The target is the p20 subunit of nematode ribonuclease P, the enzyme that trims precursor tRNAs.

Target sequence: MAAASPAAADSFDSEEFELRKHLPPRFATRKNDVYITKRTNFGAQMARCEKLLEGQFNEIYVHGLGNAVNRAINLSLQLKRRALGSIDLDVNTSTMEMTDDLIPLVDDADFRTRSRFVSAVHIRVFRPDSPVDDY

The site is a face of beta strands and adjoining loops, with Tyr35, Leu65, Met96 and Met98 among its exposed side chains and charged residues around them. The binder is a 66-residue helical miniprotein that meets it mainly through helices 1 and 4.

Starting binder: QISLSSALSVAKFMLTSQGVKNIDEVMKKYKPQSSYEDLVKQFAEDMGGDPEDYFELFQEIAEEFQ

Co-folded model of the target and the binder:
Amino acid sequence: MAAASPAAADSFDSEEFELRKHLPPRFATRKNDVYITKRTNFGAQMARCEKLLEGQFNEIYVHGLGNAVNRAINLSLQLKRRALGSIDLDVNTSTMEMTDDLIPLVDDADFRTRSRFVSAVHIRVFRPDSPVDDY
Amino acid sequence: QISLSSALSVAKFMLTSQGVKNIDEVMKKYKPQSSYEDLVKQFAEDMGGDPEDYFELFQEIAEEFQ
Repeated sequence: MAAASPAAADSFDSEEFELRKHLPPRFATRKNDVYITKRTNFGAQMARCEKLLEGQFNEIYVHGLGNAVNRAINLSLQLKRRALGSIDLDVNTSTMEMTDDLIPLVDDADFRTRSRFVSAVHIRVFRPDSPVDDY
Repeated sequence: QISLSSALSVAKFMLTSQGVKNIDEVMKKYKPQSSYEDLVKQFAEDMGGDPEDYFELFQEIAEEFQ
């Protein structure tokens, strides 16, 4: 009987929904998130991404921030190129406000923070499902 | 080697990358950390990963906006 559906806003237990809001979320890590930096060994990361897609994942997510955006895009395009049409890309961007501290060069200089907007890219690299083409 | 402010920014980027919708609420867990080391350890634990890998990753990502 009790609200088997979470949409039961008439609810015996509206406190149950509030309780979930107050608990810190525990995120299951996504093993298929790949973060690209300028220090990334390009060939090694390509091989890692290909291994992930050959294994248990039909999709991975390639992320690049700021100076790494172009590199993340290039890696994803090379993955698609090497897959000869068996892989597609779904590209999303975001703008992030990033904060950093400026380290003083002299004693007793003010410790300052700097904020700026930084571009990011999030690329879903996936094998398209073709349930209608399964024959 | 990175500031707490930079580490918070990296954590926010990684949560955004994973599609977390309530980022501001989740970030409340990390803001009261007293050091970047404690923040990264907690973040790695929440992600189910090895803290050493996350220390390296946070430093590398931070370089991309410094």

Every structure and binding effect here is a computational prediction, not a measurement.

## Step 1: S5D and E60Y

With S5D and E60Y, predicted binding is much weaker. Ser5, in helix 1, hydrogen-bonds to the target's Asp101; Asp5 loses that bond, perhaps through repulsion. In helix 4, Glu60 lies against the target's Thr37 and Arg39, whereas Tyr60 reaches toward Gly64 and Leu65. The binder shifts, and either edit could be responsible.

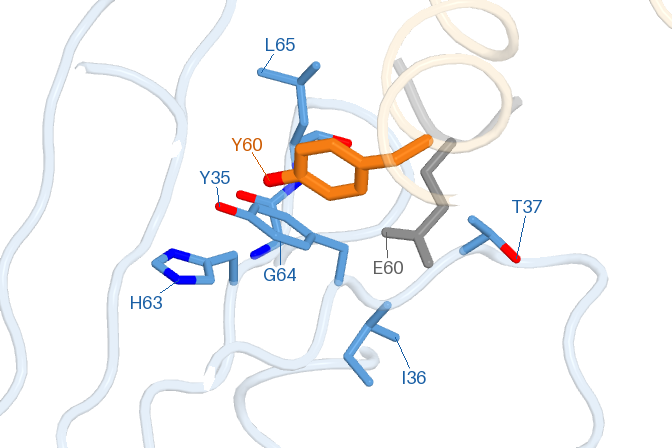
E60Y near target Tyr35, Thr37 and Leu65, with the old binder laid onto the new pose (old side chain gray, new orange, target residues blue). Here and below, any dashes link polar atoms that lie close in one sampled model; a bond that most other predictions lack is treated as absent in the text.

## Step 2: S6Y and E64I

S6Y with E64I is computed to be highly unfavorable. Ser6 had hydrogen-bonded to the target's Asp100, and Glu64 to its Lys38 backbone and Asn67. The variant cannot be placed reliably, so its new contacts are unknown.

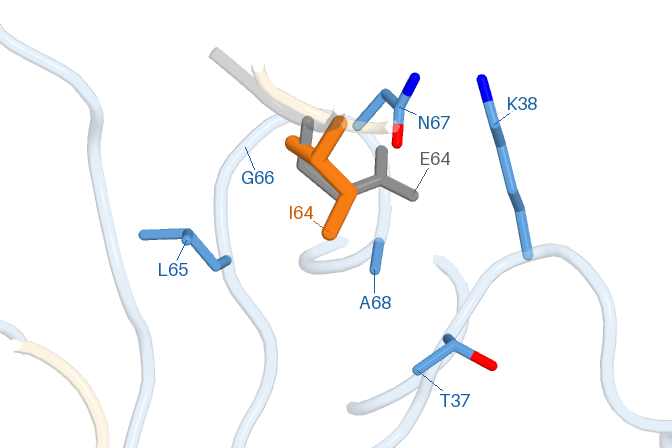
E64I beside target Thr37, Lys38 and Asn67.

## Step 3: G49K and E64D

G49K and E64D together are predicted to stabilize the complex, and both enter the working design. Loop position 49 makes no lasting contact as either residue. Asp64 keeps Glu64's hydrogen bonds and its packing against the target's Thr37, Lys38 and Ala68. A shorter acid may hold this loop with less flexibility, but the contacts neither explain the gain nor separate the edits.

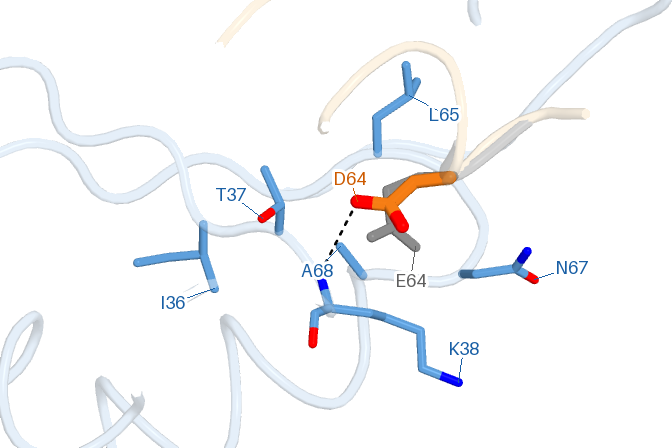
E64D with target Thr37, Lys38, Asn67 and Ala68.

## Step 4: S6E

The S6E variant is expected to be a weaker binder. Ser6 now only grazes the target's Thr99 and Asp100, and Glu6 finds no steady partner. An extra negative charge near the target's Asp100 and Asp101 is a plausible cost.

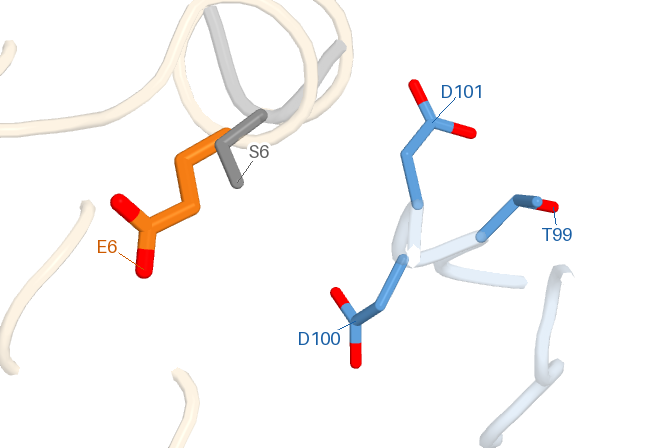
S6E near target Thr99, Asp100 and Asp101.

## Step 5: E60R

E60R leaves predicted binding about the same, so Glu60 stays. Arg60 still rests on the target's Thr37 and Arg39, although it loses the Thr37 hydrogen bond and brings like charges together. Packing may matter more than charge here.

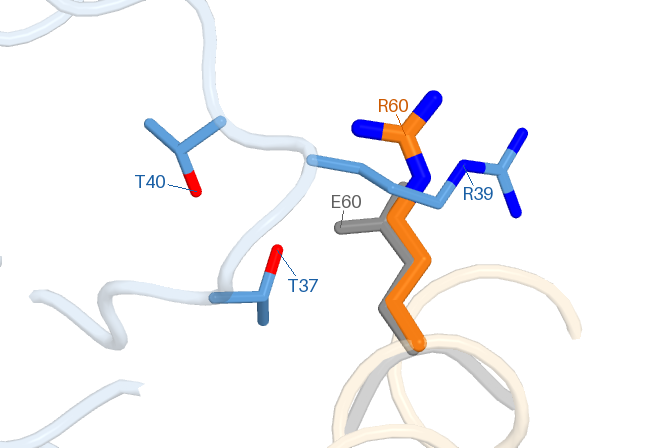
E60R beside target Thr37 and Arg39.

## Step 6: L57S

L57S is predicted to destabilize the complex severely. Leu57, in helix 4, covers the target's Tyr35, and the small, polar serine loses touch with it. That probably exposes part of the ring and may also loosen the binder's own core.

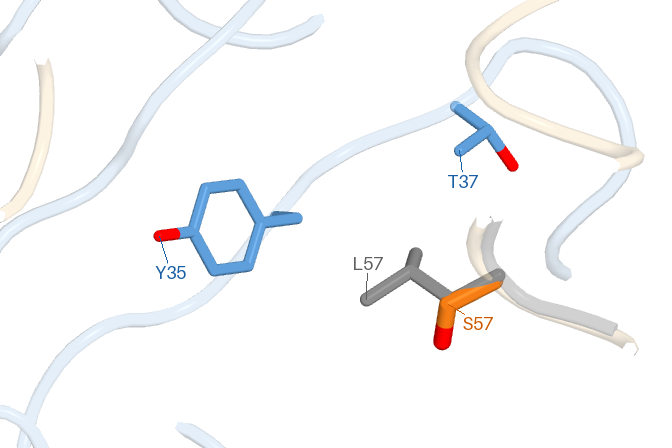
L57S with target Tyr35 and Thr37.

## Step 7: S17D

Predicted binding is far weaker with S17D. Ser17, in helix 1, tucks against the target's Tyr35 and His63 while its backbone hydrogen-bonds to Arg30. No dependable arrangement emerges for Asp17, possibly because a charged group is hard to bury there.

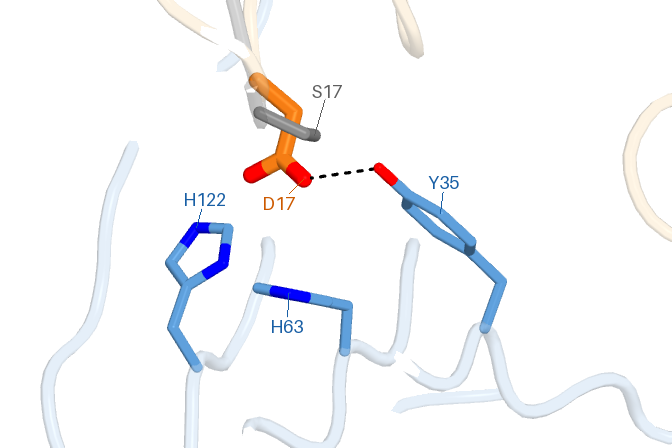
S17D among target Tyr35, His63 and His122.

## Step 8: T16I and G19S

Combining T16I and G19S is computed to be very unfavorable. Thr16 had leaned on the target's Met96, and loop residue Gly19 had brushed Arg30; neither replacement holds a contact. The binder moves, and helix 1 loses hydrogen bonds to the target's Tyr35, Thr99 and Asp101.

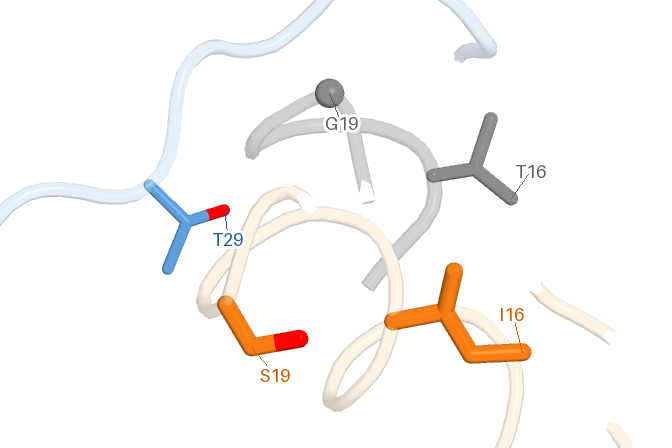
T16I and G19S near target Thr29, with the old binder laid onto the new pose.

## Step 9: F13M

F13M is expected to give a weaker binder. Phe13, in helix 1, sits among the target's Tyr35, Leu65, Met96 and Ala120. Met13 keeps Leu65 and Met96 and adds Met98, but lets go of Tyr35 and Ala120. A flat ring seems to fill this hydrophobic patch better than a flexible chain.

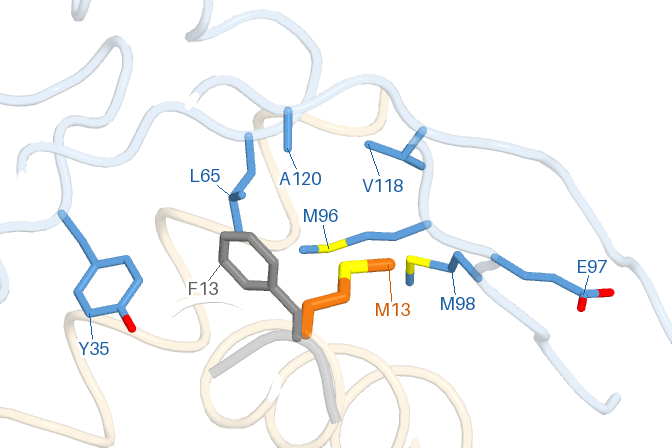
F13M with target Tyr35, Leu65, Met96, Met98 and Ala120.

## Step 10: T16I and E63Y

T16I with E63Y is computed to be roughly neutral, and neither is kept. Ile16 packs against the target's Met96 as threonine did, while Tyr63 gives up Glu63's salt bridge to the target's Arg39. That bridge appears dispensable. Since Ile16 is tolerated here, G19S is the likelier source of the loss in step 8.

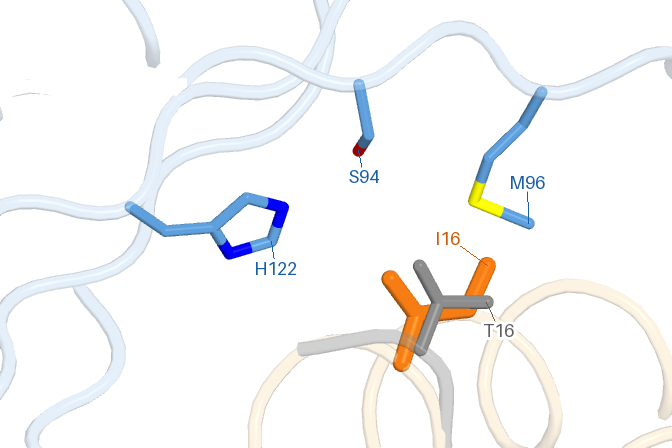
T16I beside target Ser94, Met96 and His122.

## Step 11: F65A

With F65A, predicted binding is stronger, and the edit joins the working design. At the end of helix 4, Ala65 gives up the ring's contacts with the target's Asp100 and Val118 but keeps Leu65, Met98 and the backbone hydrogen bond to Arg116. The binder's Ile61 now reaches the target's Leu65, suggesting that less bulk lets the helix settle closer.

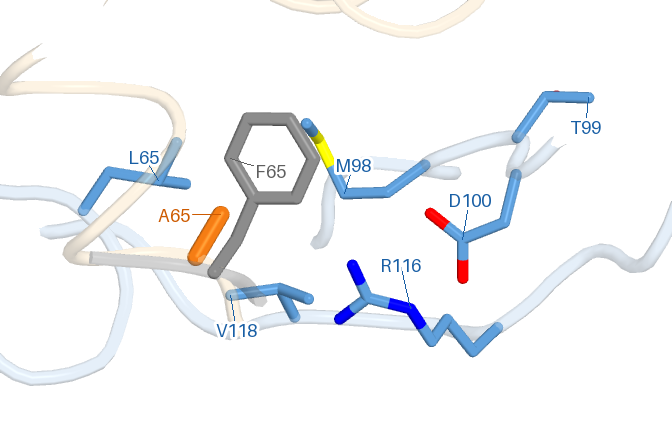
F65A with target Leu65, Met98, Arg116 and Val118.

## Step 12: F13Q and D46Q

F13Q plus D46Q is predicted to destabilize the complex greatly. Gln13 leaves the hydrophobic patch and hydrogen-bonds to the backbone of the target's Pro25 and Phe27 as the binder repositions. In helix 3, Gln46 loses Asp46's faint contact with the target's Arg26 and Phe27. Losing the Phe13 ring is the likelier cause, though it is not isolated.

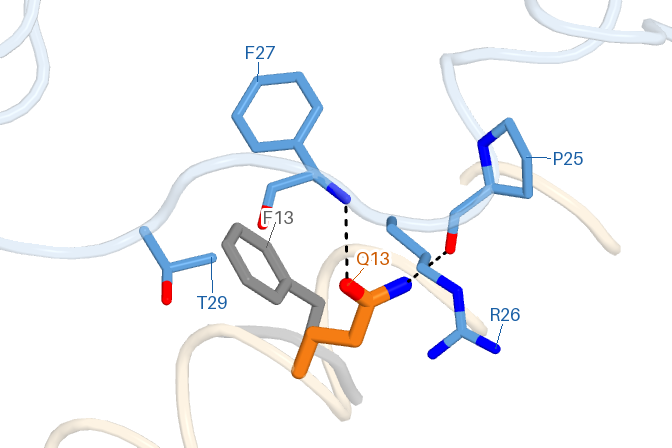
F13Q near target Pro25 and Phe27, with the old binder laid onto the new pose.

## Step 13: G48I

The G48I variant is expected to be a much weaker binder. Gly48 only skims the target's Arg26, and with Ile48 the binder's placement becomes uncertain. So light a contact explains little; the loop may need a backbone conformation that glycine adopts easily.

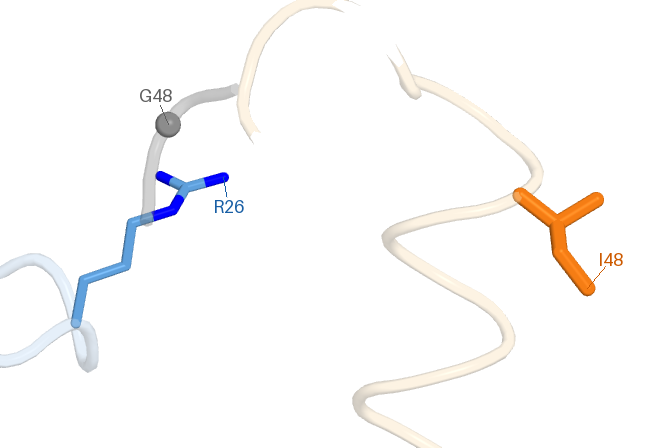
G48I near target Arg26, with the variant laid onto the earlier design's pose.

## Step 14: S5K

Predicted binding is essentially unchanged by S5K, and Ser5 remains. Lys5 replaces the hydrogen bond to the target's Asp101 with a salt bridge. Any benefit may be offset elsewhere in helix 1, where Ser9 loses its bond to the target's Thr99 and Thr16 leaves Met96.

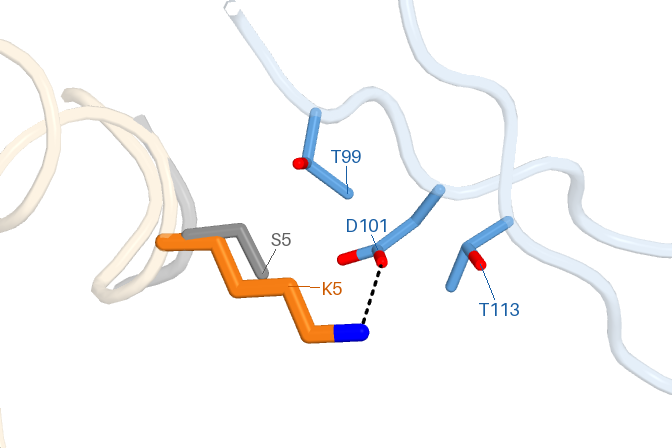
S5K beside target Thr99 and Asp101.

## Step 15: S6Y and E56Q

S6Y and E56Q make little difference to predicted binding and are not adopted. Where Ser6 made only glancing contact, Tyr6 lies on the target's Met98 and hydrogen-bonds to Arg116. Position 56 stays clear of the target either way. Tolerance of Tyr6 points toward E64I as the problem in step 2, although the surrounding design has changed.

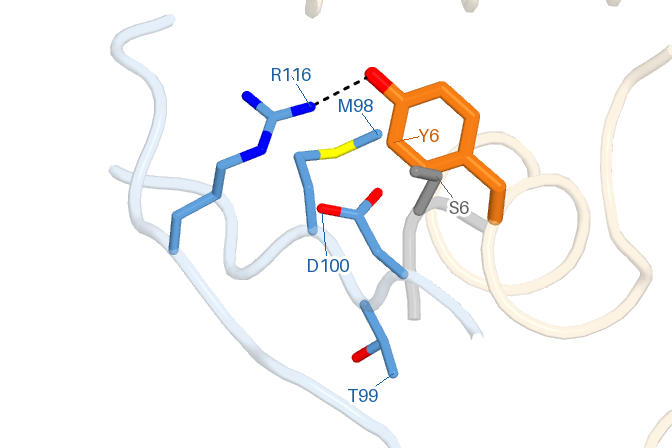
S6Y with target Met98, Asp100 and Arg116.

## Step 16: Q66R

Q66R is computed to be about neutral, so Gln66 is retained. Both versions of the binder's last residue merely brush the target's Asn67 and Arg116, which probably leaves the added charge out in solvent.

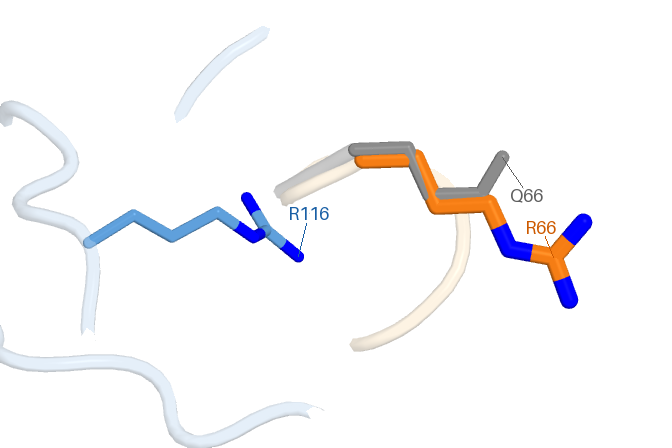
Q66R near target Arg116.

## Step 17: F13Y and D64Y

F13Y with D64Y makes predicted binding much weaker. Tyr13 gains hydrogen bonds to the target's Ser94 and His122 but loses Tyr35. Tyr64 abandons Asp64's hold on the target's Thr37 and Lys38 and turns toward Val118 and Arg116. The binder shifts, and the loss cannot be assigned to one edit.

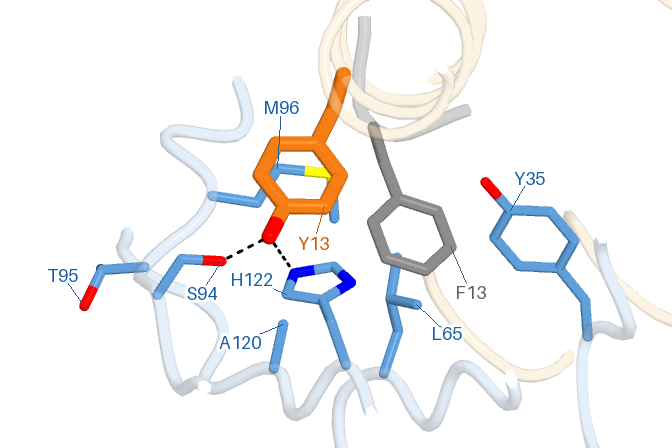
F13Y with target Tyr35, Ser94, Met96 and His122.

## The final design

The best design is the one from step 11, carrying G49K, E64D and F65A. It is expected to be a stronger binder than the start, and its interface is modelled with confidence.

Final binder: QISLSSALSVAKFMLTSQGVKNIDEVMKKYKPQSSYEDLVKQFAEDMGKDPEDYFELFQEIAEDAQ

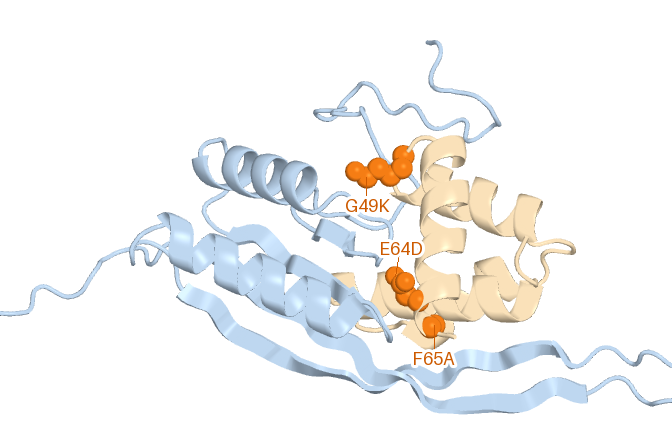
The final complex, with the target pale blue, the binder pale orange and side chains that differ from the start as orange spheres.

## What this target wants

The predictions favor hydrophobic cover for the target's Tyr35, Leu65 and Met96, supplied by the binder's Phe13, Leu57 and Ile61, with a small, uncharged Ser17 alongside. At the end of helix 4, they favor a short acid at 64 against the target's Lys38 and Asn67, and alanine over phenylalanine at 65.

Binder positions 60, 63 and 66 appear more forgiving, and 5 and 6 accept some larger side chains, though none improves predicted binding. The models argue against acids facing the target's Asp100 and Asp101, and against replacing the binder's Phe13, Leu57 or Gly48. Changing Gly19 or putting a bulky hydrophobic residue at 64 also looks risky, although those edits appear only in pairs.